The surface this binder covers on Avd, a bacterial diversity-generating retroelement protein, brings together the start of the target's chain, a pair of neighbouring tyrosines, and a helix near the far end of the chain with the loop that follows it. The binder is a helical miniprotein of 83 residues.

Target sequence: MPQNEDILTLSYDFLKSLVPILSKFPRDQKFLLADRMQTLTHDILDDFIGAYYTKDKAEKIARLKPANVKLERLRFAVRLSHDLKLLSNQHYGVISRKINEMGGSLGNWLKFLEGKMSSR

Starting binder sequence: NNSKYSEKLLKKAIKLAEDIMEKAFGPEATREEVVKSVKKLVKFLRSQGIEGAEKVEVSSKMSKLELIKILFEIFEILEKALQ

Predicted complex (target, then binder):
């Protein structure tokens, strides 16, 4: 098994970490919040897979830009889950860090594709 | 603005870095192939005395994501050299 991350393995690992945490939500919150977070995460992974295996640069950008918005929606859902005490401080911290890692990698990918590789 | 380096050499290095980055964000190269390519690029930049290249460390254990960060460092080094 590869132990070295790319954006796909990073995102898959995040989903794998998220599912058991969300399975412990009360039934009513599973339907409203847990399902939403899992759907957003699956959709983000789908966007990354699509961009990863497509050769067309414009198509890569078109798949990745909506993924940024989905990541922000996920951040709000995670924050809400924590505010409602559905996530422990520890789980909130771990989830937030992994979302930041995905966001940073996505940002670097878009920066490269759009030719903005200088940090000025 | 840097008398040590030819513009042609620096633009070639930038193109090589771009090619490696594209492969790092896709399935066309394995992690090991990306490591090898980045190490070769860093070694080349050091051999040409490019300022800042001596501080770039590449480990054979680095992930593609880590190598992408190294490549962004290399772009900054090369842009500075072009000034």
């Amino acid at each position: 098994m590869p132990q070295n991350e790319d954006i796909l393995t990073l995102s898959y690992d995040f989903l794998k970490s998220l599912v058991p945490i969300l399975s412990k939500f009360p039934r009513d919150q599973k339907f409203l919040l847990a399902d939403r977070m899992q759907t957003l995460t699956h959709d983000i992974l789908d966007d990354f897979i699509g961009a990863y295996y497509t050769k067309d640069k414009a198509e890569k950008i078109a798949r990745l830009k909506p993924a940024n918005v989905k990541l922000e929606r996920l951040r709000f859902a995670v924050r809400l889950s924590h505010d409602l005490k559905l996530l422990s401080n520890q789980h909130y911290g771990v989830i937030s860090r992994k979302i930041n890692e995905m966001g940073g990698s996505l940002g670097n990918w878009l920066k490269f594709l759009e030719g903005k590789m200088s940090s000025r | 603005n840097n008398s040590k380096y030819s513009e042609k050499l620096l633009k070639k290095a930038i193109k090589l870095a771009e090619d490696i980055m594209e492969k790092a964000f896709g399935p066309e190269a394995t992690r090991e192939e990306v490591v090898k390519s980045v190490k070769k690029l860093v070694k080349f930049l050091r051999s040409q005395g490019i300022e800042g290249a001596e501080k770039v460390e590449v480990s054979s254990k680095m992930s593609k994501l880590e190598l992408i960060k190294i490549l962004f460092e290399i772009f900054e080094i090369l842009e500075k050299a072009l000034q």

At the outset, the binder's first helix lies against Avd's N108, W109, F112 and M117, and the loop after it meets Avd's Y52 and Y53. Its third helix runs from the target's E5, D6 and L10 to its M117, S118 and R120. All structures and effects on binding described here are computed, with nothing measured at the bench. Each new design is made from the working design, meaning the best so far, which at first is the starting sequence.

Q: What does F72D do in the binder's third helix?

A: It is expected to hurt, and is not kept. The phenylalanine rests against Avd's N108, K111 and M117, whereas aspartate offers only a hydrogen bond to N108. The binder's E18 also loses the target's M117. One polar bond seems a poor exchange for a broad nonpolar ring.

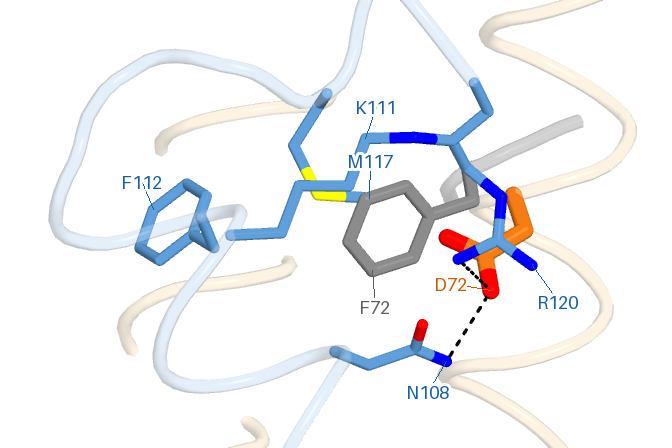
F72D beside Avd's N108, K111 and M117, with the old side chain gray, the new one orange and target residues blue. These views use one predicted model apiece and draw its polar contacts as dashes; the discussion ignores those that don't recur across predictions.

Q: How about K64N with E76L, both in the third helix?

A: The pair is expected to hurt badly, so it is dropped. N64 retains the backbone hydrogen bond to Avd's E5 but gives up lysine's packing against the target's D6. E76 only grazes Avd's S119, and leucine finds no steady partner. The lost packing may matter, but the two changes cannot be separated.

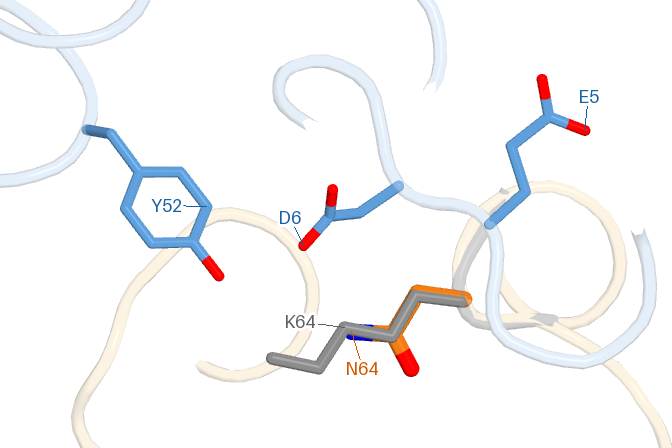
K64N near the target's E5, D6 and Y52.

Q: Suppose the first and third helices take F25R and F75R?

A: Severe harm is expected, and the starting sequence stands. F25 lies against Avd's N108, W109 and F112, and F75 against its M117. With both arginines, the binder cannot be placed reliably. Charged groups probably suit these largely nonpolar surfaces poorly, though either change could be responsible.

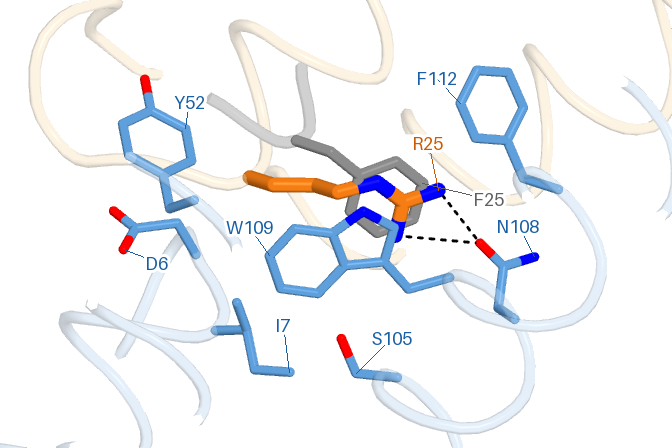
F25R with Avd's N108, W109 and F112.

Q: And F25Y alone, in the first helix?

A: This is expected to help, and it becomes the working design. Tyrosine gives up packing on Avd's N108 but stays against W109 and F112, and adds a hydrogen bond to the backbone of W109. The binder's S63 also gains contact with the target's M1. The likely advantage is a hydroxyl that anchors the ring while preserving its aromatic surface.

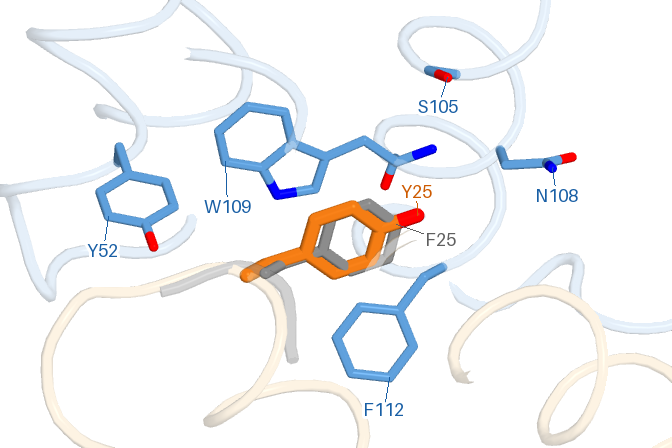
F25Y with Avd's N108, W109 and F112.

Q: What follows from Y25H at the same position?

A: Histidine is expected to hurt a great deal, so Y25 stays. The smaller ring still meets Avd's W109, but loses both the hydrogen bond and the target's F112. The binder's S63 and E66 also let go of Avd's M1. Histidine can form hydrogen bonds, but apparently lacks the reach needed here.

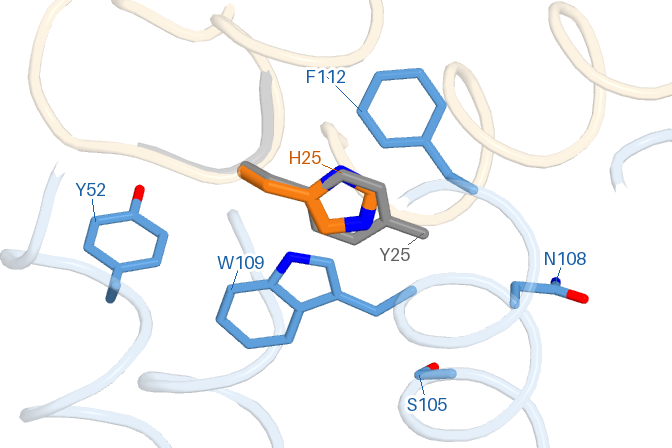
Y25H beside the target's W109 and F112.

Q: How do L65H and E79Q fare, at opposite ends of the third helix?

A: Together they are expected to hurt greatly, and neither is kept. L65 nestles among Avd's M1, E5, D6, I7 and L10, its backbone hydrogen-bonded to that of E5. Histidine holds only the target's D6, by packing and a backbone hydrogen bond. Q79 merely brushes Avd's S118, where glutamate made fuller contact. The larger loss of contacts makes L65H the likelier cause.

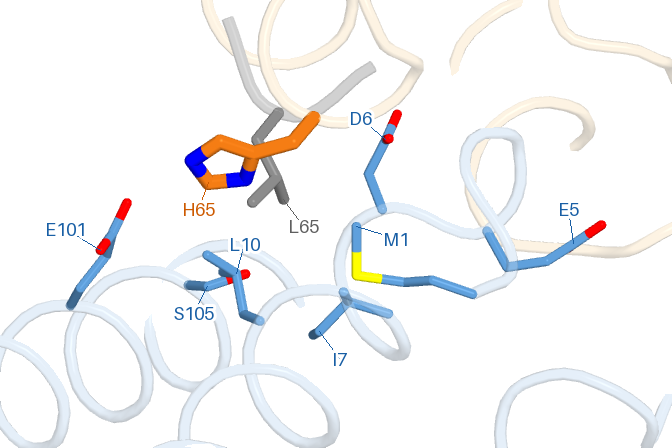
L65H among Avd's M1, E5, D6, I7 and L10.

Q: What of G26W, in the loop after the first helix, with R31Q in the second helix?

A: The design is expected to suffer heavily and is set aside. G26 makes a backbone hydrogen bond to Avd's Y52, which tryptophan hardly reaches, and the binder's K64 loses its own bond to that tyrosine. R31 leans on the target's Q3, while glutamine only skims Q3 and E5. A bulky residue may distort a turn suited to glycine, though the second change could contribute.

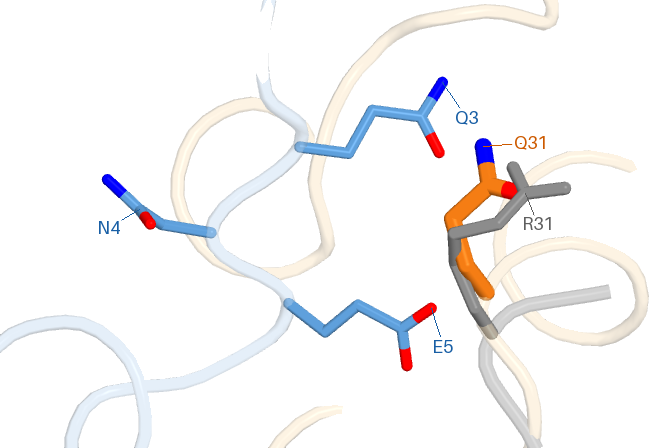
R31Q near the target's Q3, N4 and E5.

Q: What does E79Q do by itself?

A: It is expected to make no real difference, so E79 remains. Glutamine sits against Avd's S118 as glutamate does, suggesting that the charge is dispensable. This also points to L65H as the main problem in the earlier pairing.

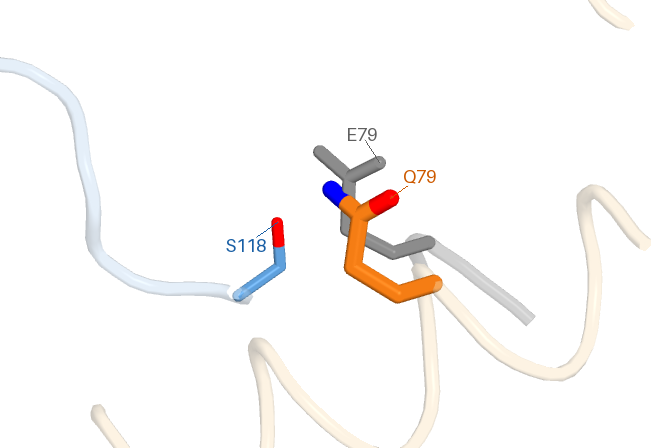
E79Q beside Avd's S118.

Q: Where do F72E and F75M, a turn apart on the third helix, take the design?

A: They are expected to hurt sharply, and both are discarded. E72 keeps Avd's M117 but loses its N108 and K111, while M75 scarcely reaches that same methionine. Removing both rings probably leaves too little nonpolar surface over this part of the target.

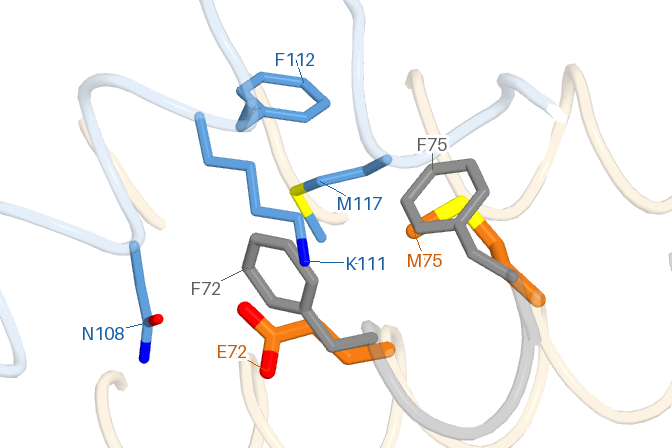
F72E and F75M with the target's N108, K111, F112 and M117.

Q: What happens with E79D, near the end of the third helix?

A: Neither help nor harm is expected, and the working design stays as it is. Aspartate is one carbon shorter but still meets Avd's S118, so exact length appears unimportant at this edge of the interface.

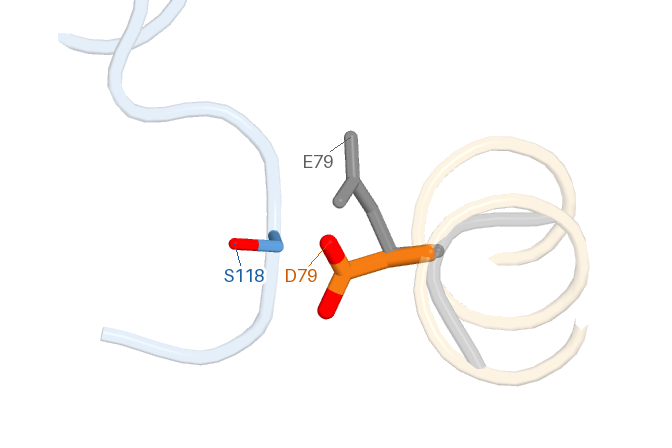
E79D beside the target's S118.

Q: And if E22L in the first helix accompanies E79Y in the third?

A: That is expected to hurt severely, and it is not carried forward. E22 lies against Avd's F112 and E79 against its S118, but the altered binder has no dependable placement. There are therefore no new contacts to explain the result or assign it to either change.

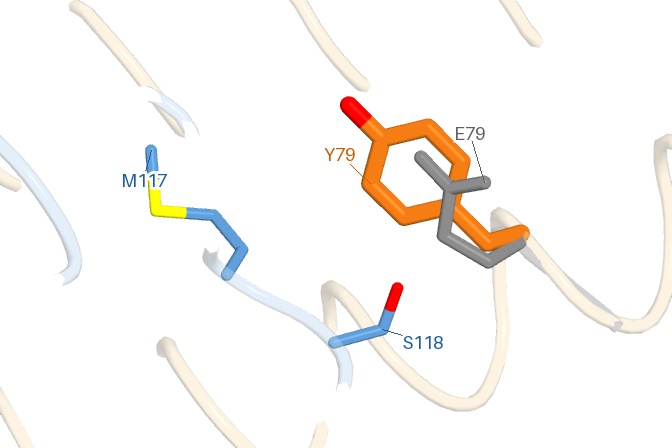
E79Y, laid onto the earlier design's pose, near Avd's M117 and S118.

Q: What comes of Y25W and G26Y, where the first helix runs into its loop?

A: Predicted binding is badly hurt, so Y25 and G26 remain. W25 covers Avd's N108, W109 and F112 without tyrosine's hydrogen bond. Y26 trades the backbone bond to Avd's Y52 for packing on Y52 and W109 and a hydrogen bond to the target's K60. The binder shifts, with E18 leaving Avd's F112 and P27 leaving Avd's Y53. The added bulk seems to make new contacts at the expense of the overall fit.

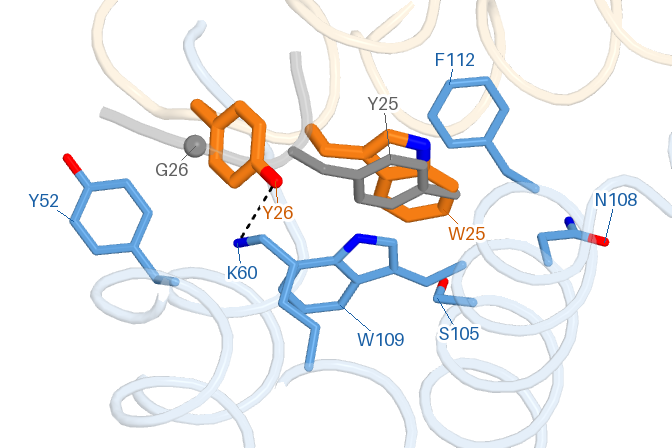
Y25W and G26Y among Avd's Y52, K60, N108, W109 and F112.

Q: How does Y25L compare with the working design?

A: Leucine is expected to hurt considerably and is rejected. It still touches Avd's W109 and F112, but its side chain cannot make the hydrogen bond, and the binder's S63 and E66 lose the target's M1. Nonpolar contact alone appears insufficient to replace tyrosine's flat ring and hydroxyl.

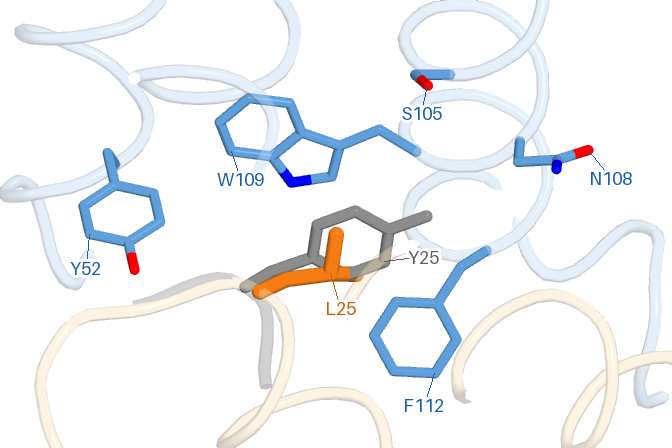
Y25L next to the target's W109 and F112.

Q: What about F72Y in the third helix?

A: The change is expected to hurt, so F72 stays. Tyrosine gains a hydrogen bond to the backbone of Avd's N108 and keeps its packing on N108 and M117, but loses the target's K111. The substitution favored at position 25 thus does not transfer, perhaps because satisfying the hydroxyl here compromises the ring's fit.

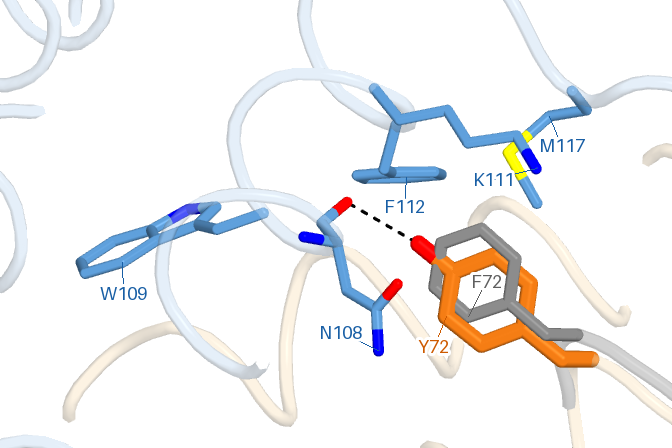
F72Y with Avd's N108, K111 and M117.

Q: Suppose the third helix carries E66Q and F75Y?

A: Binding is expected to stay about level, and neither change is adopted. Q66 meets Avd's M1 just as glutamate does. Y75 keeps the target's M117 and adds S118. Both substitutions largely preserve shape, which may explain the tolerance, and the extra contact brings no evident benefit.

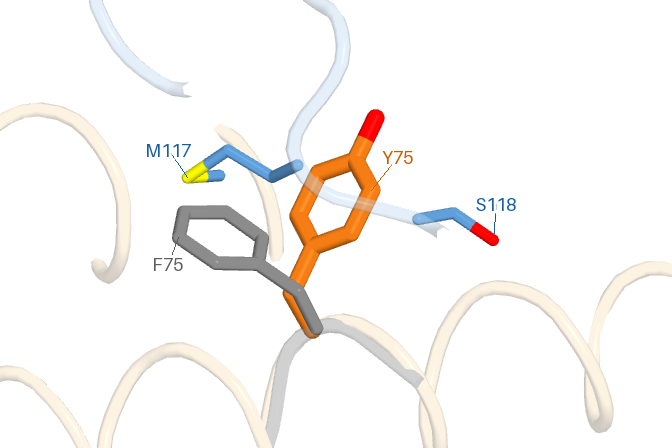
F75Y near the target's M117 and S118.

Q: What do L65S and F75A do to that same helix?

A: They are expected to do great harm and are left behind. Serine only grazes Avd's E5, D6 and I7, losing leucine's extensive packing and the backbone hydrogen bond. A75 still touches the target's M117. The emptied space around position 65 is the more plausible cause, although this design does not isolate it.

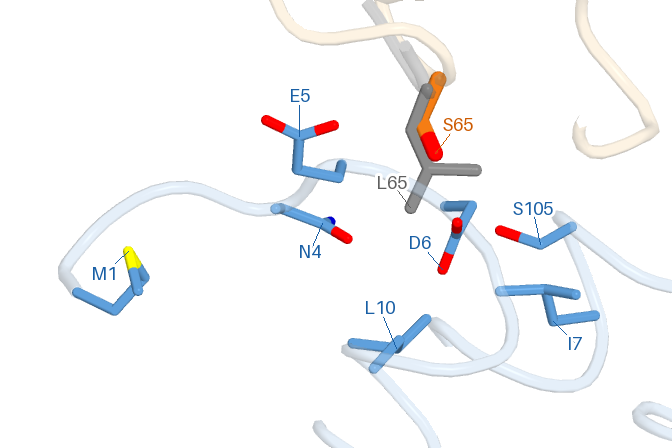
L65S among the target's M1, E5, D6, I7 and L10.

Q: How does the design respond to E18D in the first helix and F75H in the third?

A: The pair is expected to help, and both changes join Y25 in the working design. D18 keeps the contact with Avd's F112, and H75 the contact with its M117. The binder's M21 now reaches that methionine too. Smaller side chains may let the neighbourhood settle more closely, but the contacts explain little, and neither change can take the credit alone.

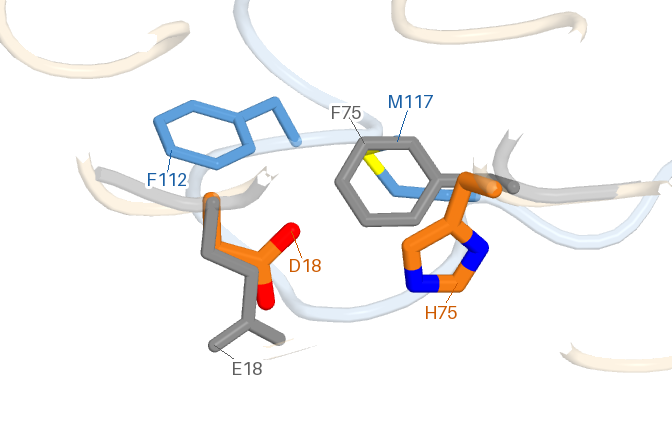
E18D and F75H with Avd's F112 and M117.

Q: What is the effect of E28R, in the loop after the first helix, with F72L in the third?

A: These are expected to hurt markedly, and the working design is unchanged. E28 barely reaches Avd's K55, whereas arginine lies against the target's Y52 and Y53 and makes a backbone hydrogen bond to Y52. L72 keeps Avd's N108 and gains F112, but loses K111 and M117. The binder shifts, and although D18 gains a salt bridge to Avd's K116, Y25 leaves Avd's F112 and G26 loses its bond to Avd's Y52. The new interactions apparently cannot repay those displaced.

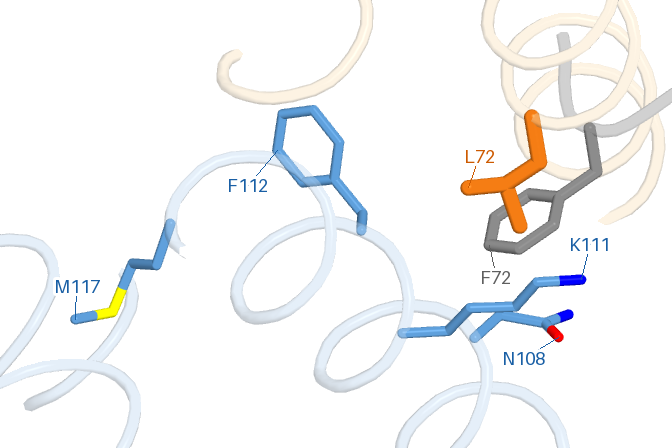
F72L beside the target's N108, K111, F112 and M117.

The best design overall carries E18D, F25Y and F75H. It is predicted to bind far better than the starting sequence, and its interface is modelled with confidence.

Final binder sequence: NNSKYSEKLLKKAIKLADDIMEKAYGPEATREEVVKSVKKLVKFLRSQGIEGAEKVEVSSKMSKLELIKILFEIHEILEKALQ

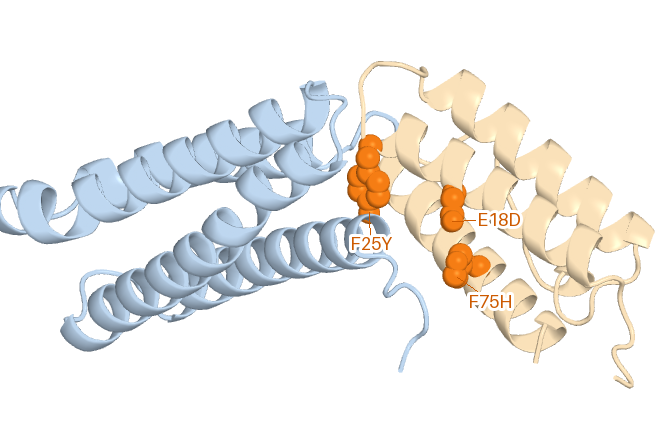
The whole final complex, with Avd pale blue, the binder pale orange and the side chains that differ from the start as orange spheres.

For this target, the predictions favor a binder built around three side chains. Position 25 does best with tyrosine, which lies against Avd's W109 and F112 and bonds to the backbone of W109. Position 65 favors leucine, gathering the target's M1, E5, D6, I7 and L10 while the backbones of binder residues 64 and 65 bond to Avd's E5. Position 72 favors phenylalanine, spanning the target's N108, K111 and M117.

Around these, the predictions support keeping the binder's G26 and P27 against Avd's Y52 and Y53, its M21 and E22 against Avd's F112, and its K64 against Avd's D6, though that advice rests on contacts and paired changes. D18 and H75 are favored together. The edges appear more forgiving: position 79 accepts glutamate, glutamine or aspartate, and Q66 with Y75 is tolerated.

The predictions argue against polar replacements for L65, charged residues at 25 or 72, and bulky rings at 26. They also warn against seeking an extra hydrogen bond or salt bridge when it comes with a shifted binder or with less packing at position 72.